# Mutations at the interface between a nanobody and biphenyl 2,3-dioxygenase

The surface covered by the nanobody consisted mainly of β-strands, on which aliphatic and aromatic side chains lay among charged ones, with further acidic residues supplied by short helical segments. It belonged to a bacterial biphenyl 2,3-dioxygenase, of which the target sequence may represent a single domain. Every structure and every effect on binding described here was computed by a predictive model, and none was measured.

Target sequence: MTEATDFVTVAPAADLPPGERLVFEYGRHWVVVFNVDGEYYAIEDCCTHEEYPLSEGTLRGYSIECAKHGANFDIRTGEVLAPPAIIPVKTYPVRIQDGQIQVAVPG

Starting nanobody sequence: QVQLVESGGGMVQPGGSLRLSCAASGFTFSILLMSWVRRAPGKGPEWVSTIFASSGGTSYADSVKGRFTISRDNAKNTLYLQMNSLKPEDTALYYCARVLSRRSGGKFSHWGQGTQVTVSS

Predicted structure:
């Protein structure tokens, strides 16, 4: 039995220039998409330490720093790069199709 | 093409009501946060209200709490602002804006042309 996770069409890629981020809500998930020099990455917009939105933090390279207590996560893999978080953040596949940002998020 | 088209503005006396509408197209409206922003004469943009996509959460600037209600109809790709008990200081060009992040006073990716609200006796 193949489990299907359909890509959600979010917005035109032109809406998210390099260095910017875009937050969307799908089902019970909050998702932030980052554009890093033409590379797109999507993660759950929730620090695993105290559920603070990661989209409000500072991105340095691929490390997003939670604004609340300074936990850092790799936006490509979700792995914790600095405490106090100990649980990785969920990541979601991103693709650009027909000029549109699409993200695979379970409904 | 992303488009946001505001309507419903006009002239009204203090204490009156108006309902603004914003027709959205060119993106998946139902999953994106939307805001109303206003620009009064001689002032910079002022955030008015934000509504979440499916969760229904809303937030308001202190200056409009209790008088303004933001809502959305995801099936019609339309954002609304019900404005009651209008005051002269509510006079402004009102914009429908698509939000880039959840930050208060954050960046918006697109906004419409605006609809003028004028409250005067």
């Amino acid at each position: 039995m193949t489990e299907a996770t359909d890509f959600v069409t979010v917005a035109p890629a032109a809406d998210l220039p390099p260095g910017e981020r875009l937050v969307f809500e799908y089902g019970r998930h909050w998702v932030v998409v980052f554009n890093v020099d033409g590379e797109y990455y999507a993660i759950e917009d929730c620090c695993t330490h105290e559920e603070y939105p990661l989209s409000e933090g500072t991105l340095r390279g691929y490390s997003i720093e939670c604004a609340k207590h300074g936990a850092n996560f790799d936006i490509r893999t979700g792995e914790v790069l600095a405490p106090p978080a100990i649980i990785p953040v969920k990541t979601y596949p991103v693709r650009i199709q027909d000029g549109q940002i699409q993200v695979a998020v379970p409904g | 093409q992303v488009q946001l088209v505001e309507s419903g503005g006009g002239m009204v006396q203090p204490g009156g009501s108006l309902r603004l509408s914003c027709a959205a197209s060119g993106f998946t409206f139902s999953i994106l946060l939307m805001s109303w922003v206003r620009r009064a004469p001689g002032k910079g943009p002022e955030w008015v209200s934000t509504i979440f996509a499916s969760s229904g959460g809303t937030s308001y600037a202190d200056s409009v709490k209790g008088r303004f209600t933001i809502s959305r109809d995801n099936a019609k790709n339309t954002l609304y602002l019900q404005m009651n008990s209008l005051k002269p200081e509510d006079t402004a060009l009102y914009y429908c804006a698509r939000v880039l992040s959840r930050r208060s006073g954050g960046k918006f990716s697109h906004w419409g042309q605006g609809t003028q609200v004028t409250v005067s006796s």

Residues were numbered sequentially along each chain, without an antibody scheme. In the starting model, Ile31 and Leu32 of the binder's CDR1 loop covered a hydrophobic patch formed by target Val10, Leu22 and Phe24. CDR2 hydrogen-bonded to target Glu25 and rested against Trp30, while CDR3 formed salt bridges with target Asp15 and Asp45. Each variant was made from, and compared with, the best design so far, termed the incumbent.

## Arg102 to Thr

Computed binding went up when Arg102 in CDR3 was mutated to Thr. The arginine had lain against target Val23, Trp30 and Pro53 and engaged Asp45 through a salt bridge and a hydrogen bond to its backbone. Threonine instead hydrogen-bonded to target Glu56. Binder Ser101 and Arg103 gained contact with target Arg21, while binder Thr28 and Leu33 loosened from target Val10 and Trp30, respectively. A short polar residue may have let the loop settle more favorably, and this variant became the incumbent.

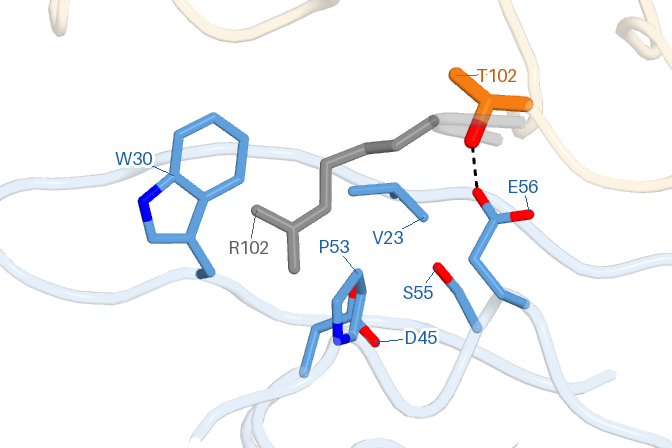
Binder Arg102 to Thr, with the old side chain in gray, the new one in orange and target residues, including Trp30, Asp45 and Glu56, in blue. Throughout, dashed lines are the polar contacts of just the one model drawn; some don't hold up in repeat predictions, and the text doesn't count them.

## Ser55 to Gly and Arg103 to Gly

The variant combining Ser55 to Gly in CDR2 with Arg103 to Gly in CDR3 underperformed in silico. In the incumbent, the backbone of binder Ser55 hydrogen-bonded to target Glu25, and Arg103 lay against target Arg21, Glu56 and Gly57. The variant could not be placed reliably. Glycine may have made either loop too flexible, but the two effects were not separable.

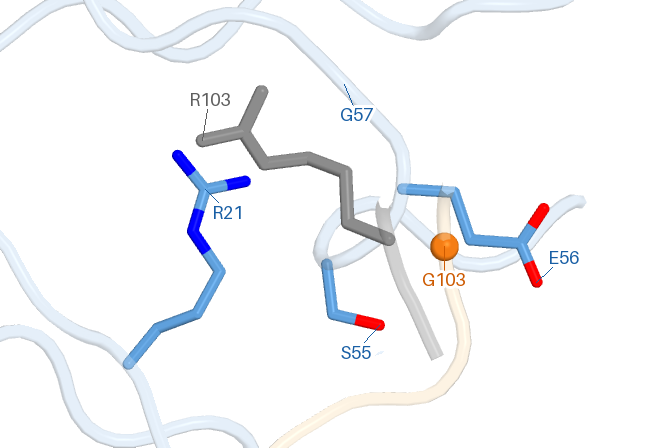
Binder Arg103 to Gly, beside target Arg21, Glu56 and Gly57.

## Leu32 to Phe

Mutating Leu32 to Phe in CDR1 was predicted to be severely damaging. The leucine only grazed target Val10, Leu22, Val23 and Phe24, so a larger hydrophobic group was chemically plausible, yet no dependable complex emerged. The ring was apparently not accommodated in this incumbent, for reasons the contacts did not reveal.

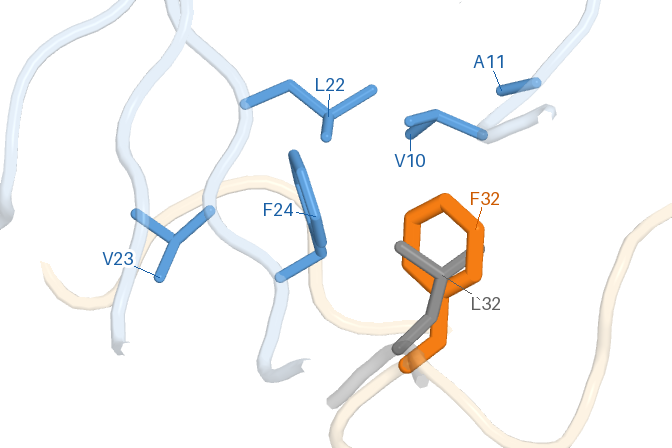
Binder Leu32 to Phe, facing target Val10, Leu22 and Phe24.

## Ser54 to Ile

Ser54 to Ile in CDR2 sent computed binding sharply down. Serine had hydrogen-bonded to target Glu25 through both its backbone and its side chain. The variant's position was uncertain, but replacing a hydroxyl with a branched hydrocarbon probably left the carboxylate with a bulky neighbor and one fewer partner.

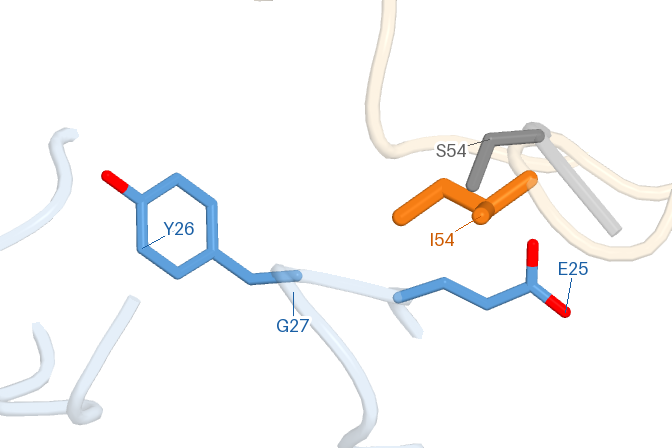
Binder Ser54 to Ile, near target Glu25, Tyr26 and Gly27.

## Ile31 to Asn and Arg103 to Gln

Together, Ile31 to Asn and Arg103 to Gln were expected to hurt binding greatly. Ile31 had covered target Val10 and Phe24 while pairing its backbone with that of target Glu25. No trustworthy arrangement was obtained. A polar amide would suit that hydrophobic patch poorly, although the loss of Arg103 beside target Glu56 could also have contributed.

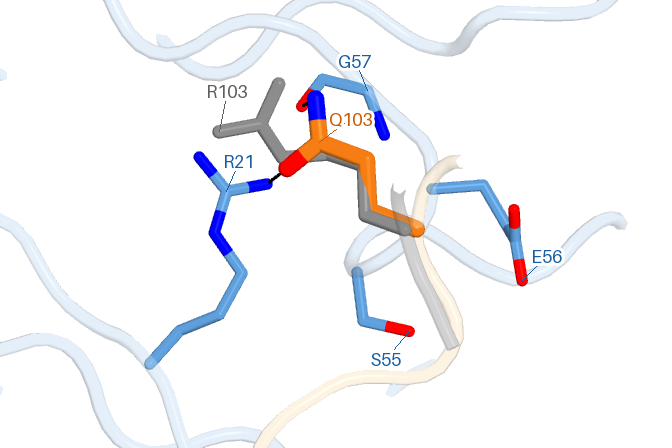
Binder Arg103 to Gln, with target Arg21, Glu56 and Gly57.

## Ile31 to Lys and Ser109 to Arg

A variant carrying Ile31 to Lys and Ser109 to Arg underperformed by a wide margin in silico. Its binding mode was unresolved, but lysine would bring a charge to target Val10 and Phe24, and arginine would add bulk where Ser109 of CDR3 had touched target Asp15. Either could have outweighed any attraction to the acidic surface.

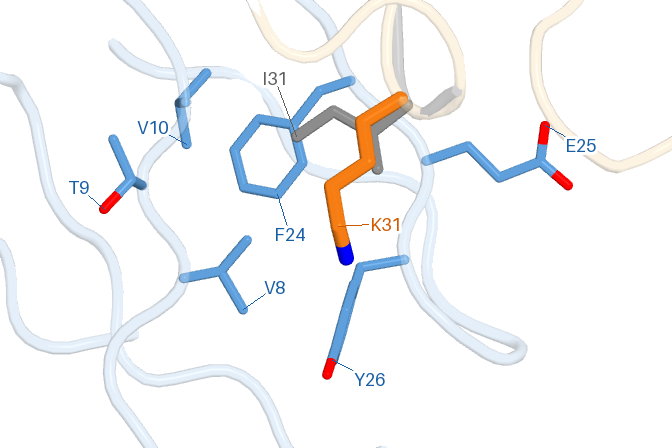
Binder Ile31 to Lys, laid onto the incumbent's pose near target Val10, Phe24 and Glu25.

## Leu32 to Val

Computed binding went down with Leu32 to Val. Leucine was already at the limit of its reach toward target Val10, Leu22 and Phe24, and the shorter valine presumably covered them even less. There was no reliable model of the complex to confirm this.

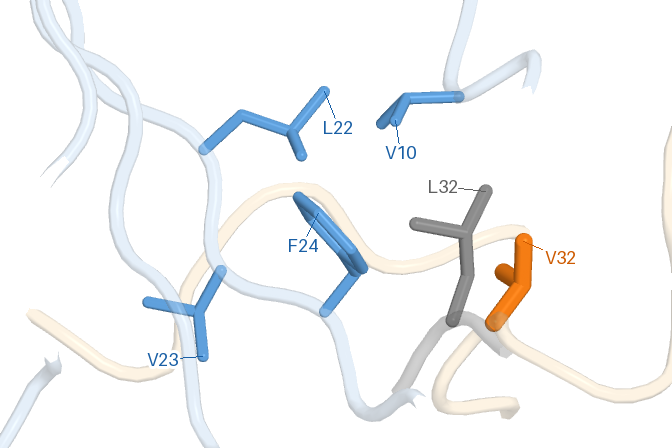
Binder Leu32 to Val, opposite target Val10, Leu22, Val23 and Phe24.

## Arg103 to Pro

Arg103 to Pro was predicted to be highly damaging. The mutation removed a positive charge close to target Arg21, but also the side chain that had contacted target Arg21, Glu56 and Gly57, and the binder no longer had a well-defined position. Proline restricts the backbone and may have distorted CDR3 immediately beside Thr102.

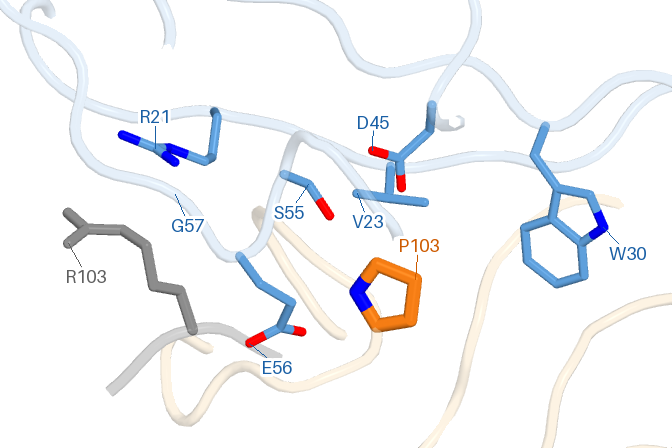
Binder Arg103 to Pro, superimposed on the incumbent's pose with target Arg21, Glu56 and Gly57.

## Leu33 to Val and His110 to Ala

The pairing of Leu33 to Val in CDR1 with His110 to Ala in CDR3 was expected to hurt binding. Both original residues made only glancing contacts, Leu33 with target Val23 and Trp30, and His110 with target Asp15. These hardly explained the decline or the variant's uncertain placement, so one or both residues may have supported loop shape.

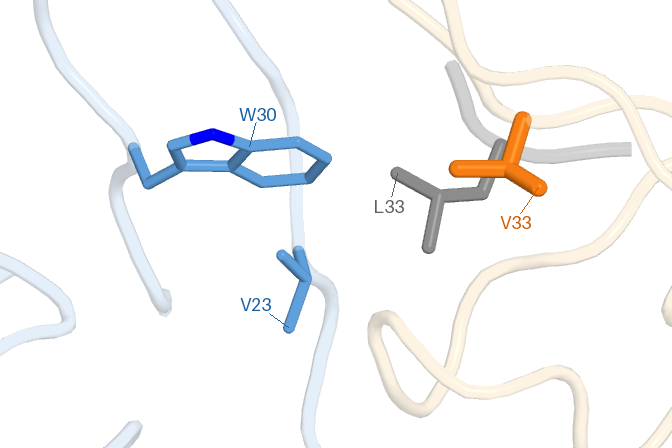
Binder Leu33 to Val, next to target Val23 and Trp30.

## Ala53 to His

With Ala53 to His in CDR2, computed binding fell steeply. Alanine had fitted against target Glu25 and hydrogen-bonded to it through the backbone. An imidazole ring probably needed more room than this close approach allowed, although the variant gave no credible geometry to inspect.

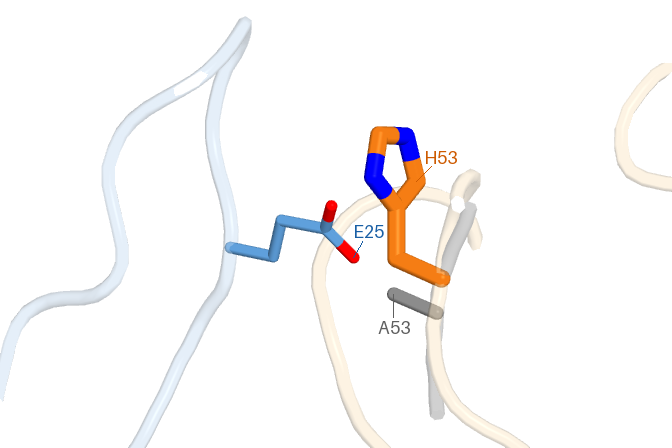
Binder Ala53 to His, beside target Glu25.

## Phe52 to Arg and Arg103 to Ile

The variant with Phe52 to Arg and Arg103 to Ile outperformed the incumbent in silico. In CDR2, Arg52 kept the contact with target Trp30 and added packing and a salt bridge with target Glu25. Ile103 retained contact only with target Glu56 and no longer placed a like charge near target Arg21. Elsewhere, binder Leu33 settled against target Val23, and binder Ser54 lost its side-chain hydrogen bond to target Glu25. Better charge complementarity at either site could explain the gain, and both mutations were carried forward alongside Thr102.

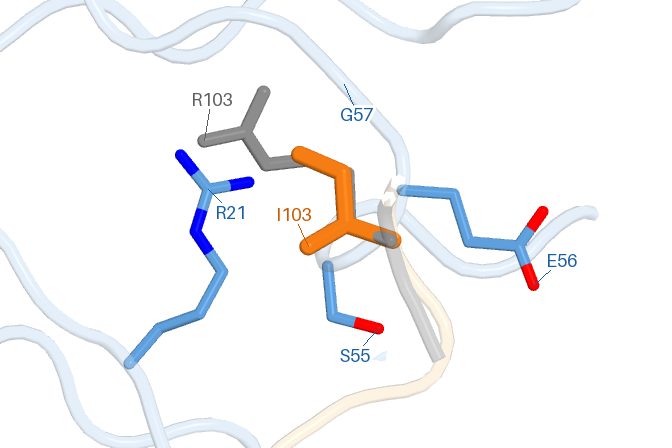
Binder Arg103 to Ile, among target Arg21, Glu56 and Gly57.

## Thr102 to Arg

The reversion of Thr102 to Arg was predicted to be strongly damaging. Arginine recovered its contacts with target Val23, Trp30, Asp45 and Pro53, and binder Phe27 and Thr28 returned to target Ala11 and Val10. However, the hydrogen bond to target Glu56 disappeared, as did the backbone pairing of binder Leu100 with target Val23. Binder Leu33 and Arg52 also lost packing against target Val23 and Glu25, respectively. The long side chain seemed to gain its salt bridge at the expense of the surrounding fit.

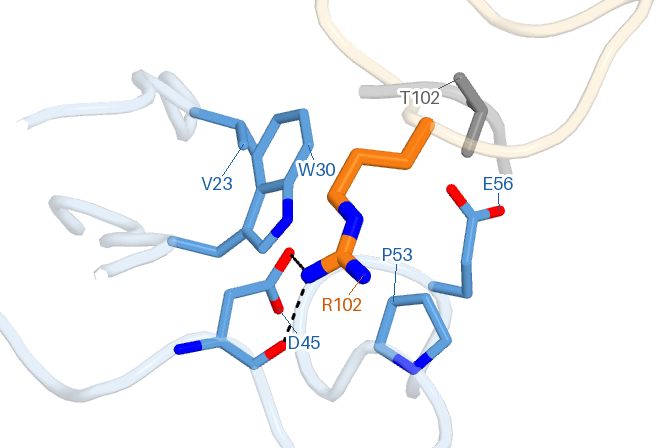
Binder Thr102 to Arg, with the incumbent laid onto the new pose near target Trp30, Asp45 and Glu56.

## Leu32 to Phe and Arg52 to Phe

Computed binding dropped far below that of the incumbent when Leu32 to Phe accompanied Arg52 to Phe. Leu32 had rested on target Phe24, and Arg52 had spanned target Glu25 and Trp30. No convincing complex was produced. Phe52 could not maintain the salt bridge, but this comparison alone did not show which mutation was responsible.

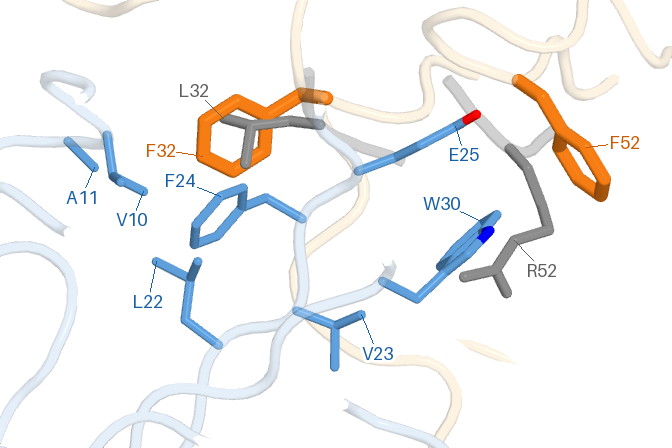
Binder Leu32 to Phe and Arg52 to Phe, with target Val10, Leu22, Phe24, Glu25 and Trp30.

## Lys107 to Tyr

Lys107 to Tyr in CDR3 was expected to hurt binding substantially. Lysine had formed a salt bridge with target Glu20, whereas tyrosine merely brushed target Asp15, Pro17, Glu20 and Arg21. A new contact between binder Ile103 and target Arg21 apparently could not make up for the lost charge pair.

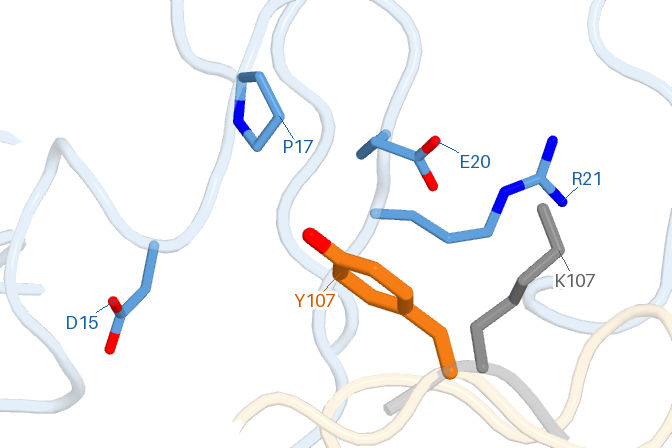
Binder Lys107 to Tyr, near target Asp15, Pro17, Glu20 and Arg21.

## Arg98 to Ser

The Arg98 to Ser variant markedly underperformed in silico. From the base of CDR3, arginine had leaned on target Asp15 and formed a salt bridge with it. Serine offers neither the reach nor the charge, and the lack of a settled binding mode suggested that this pair served as an anchor.

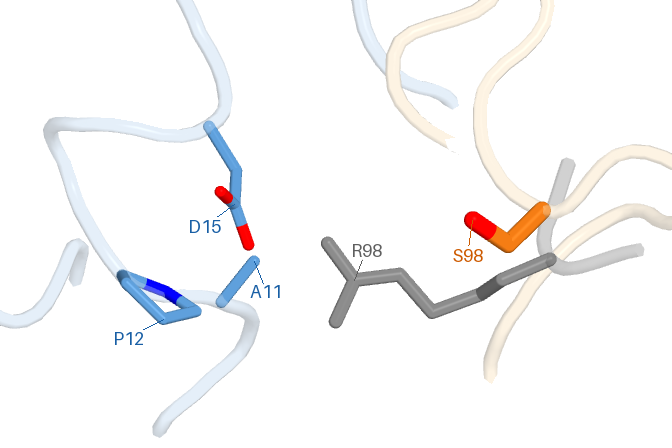
Binder Arg98 to Ser, facing target Ala11, Pro12 and Asp15.

## Leu32 to Phe

Introduced alone into the incumbent bearing Arg52, Thr102 and Ile103, Leu32 to Phe was predicted to be advantageous. The ring lay against target Val10 and Leu22, whereas leucine had contacted Phe24, and binder Thr28 lost its hydrogen bond to the backbone of target Thr9. Phenylalanine may have filled the hydrophobic patch more fully, and this variant became the incumbent.

Both earlier Phe32 variants had carried Phe52, and one differed from this design only at that position. The predicted benefit of Phe32 therefore depended on Arg52, perhaps because the salt bridge held the binder in an orientation that suited the ring.

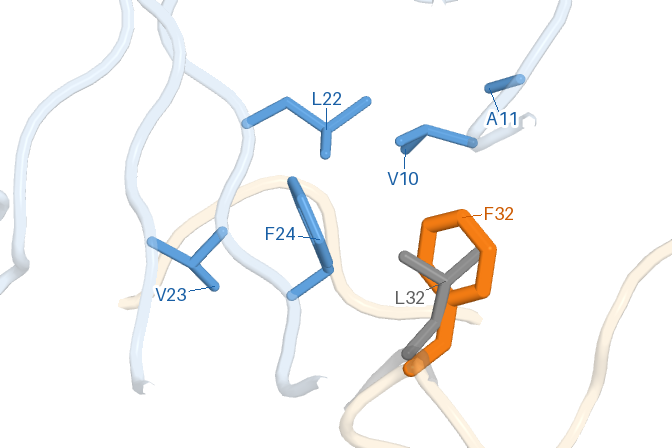
Binder Leu32 to Phe, beside target Val10, Leu22 and Phe24.

## Ile31 to Thr

Computed binding went down sharply after Ile31 was mutated to Thr. The backbone hydrogen bond with target Glu25 survived, but packing against target Val10 and Phe24 was lost. Threonine is branched like isoleucine yet smaller and polar, so the result pointed to a need for hydrophobic bulk, consistent with the Asn31 and Lys31 variants.

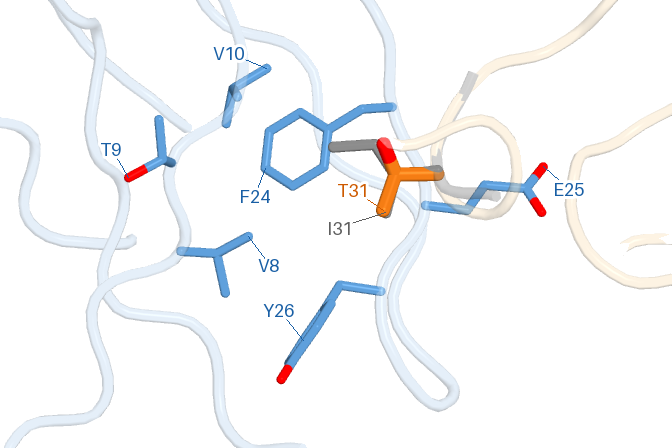
Binder Ile31 to Thr, with target Val10, Phe24 and Glu25.

## Phe32 to Trp and Arg98 to Asn

Combining Phe32 to Trp with Arg98 to Asn was predicted to be very damaging. Asparagine could not preserve the salt bridge with target Asp15, and the indole may have crowded target Val10 and Leu22. With two mutations and no dependable structure, the effect of tryptophan itself remained unknown.

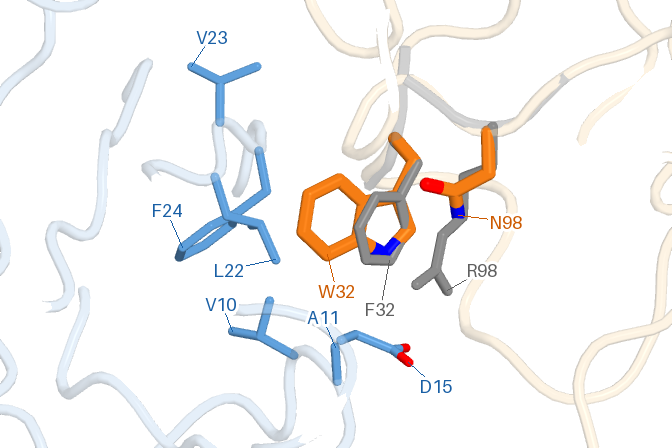
Binder Phe32 to Trp and Arg98 to Asn, laid onto the incumbent's pose near target Val10, Asp15 and Leu22.

## Arg98 to Pro

Arg98 to Pro left the variant far behind the incumbent in silico. Its placement on the target was doubtful. As with serine and asparagine, loss of the salt bridge to target Asp15 was a likely cause, and proline may also have strained the base of CDR3.

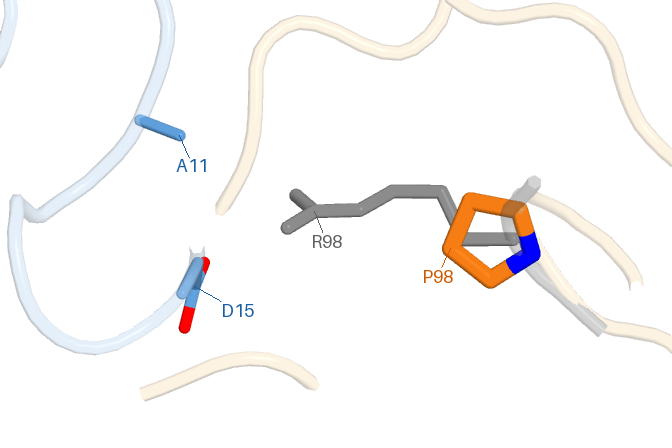
Binder Arg98 to Pro, superimposed on the incumbent's pose beside target Ala11 and Asp15.

## The resulting design and the preferences of the target

The best design carried Leu32 to Phe, Phe52 to Arg, Arg102 to Thr and Arg103 to Ile. It far outperformed the starting nanobody in silico, and its interface was modelled with confidence.

Final nanobody sequence: QVQLVESGGGMVQPGGSLRLSCAASGFTFSIFLMSWVRRAPGKGPEWVSTIRASSGGTSYADSVKGRFTISRDNAKNTLYLQMNSLKPEDTALYYCARVLSTISGGKFSHWGQGTQVTVSS

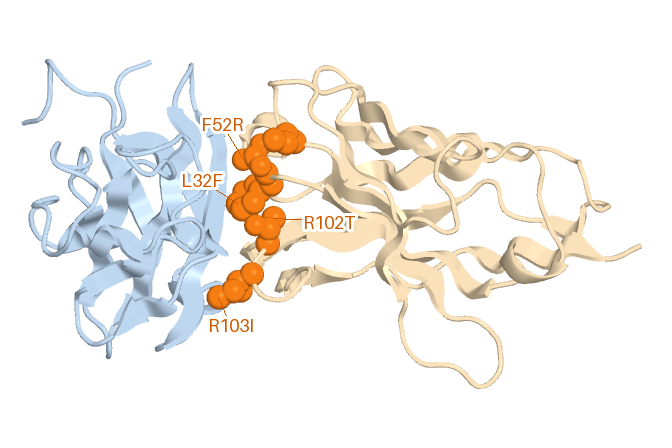
The whole final complex, with the target in pale blue, the binder in pale orange and the side chains that differ from the start as orange spheres.

The predictions favored hydrophobic cover for target Val10, Leu22 and Phe24, provided by binder Ile31, Leu100 and, when Arg52 was present, Phe32. Around this patch they favored long basic side chains, with binder Arg52, Arg98 and Lys107 paired to target Glu25, Asp15 and Glu20, respectively. Small residues suited the close approaches, namely binder Ala53 and Ser54 at target Glu25 and binder Thr102 at target Glu56. Isoleucine was accommodated at binder position 103, although its own contribution was never isolated. Backbone hydrogen bonds from binder Ile31 and Leu100 to target Glu25 and Val23 tied two loops to the same strand.

Within the binder, the predictions argued against polar residues at position 31, a shorter side chain at 32, bulk at 53 or 54, and proline at 98 or 103. They also disfavored removing the positive charge at 98 or 107. Yet the target's acidity did not make every basic residue useful, since Arg102 formed a salt bridge and still gave weaker computed binding than threonine in both comparisons.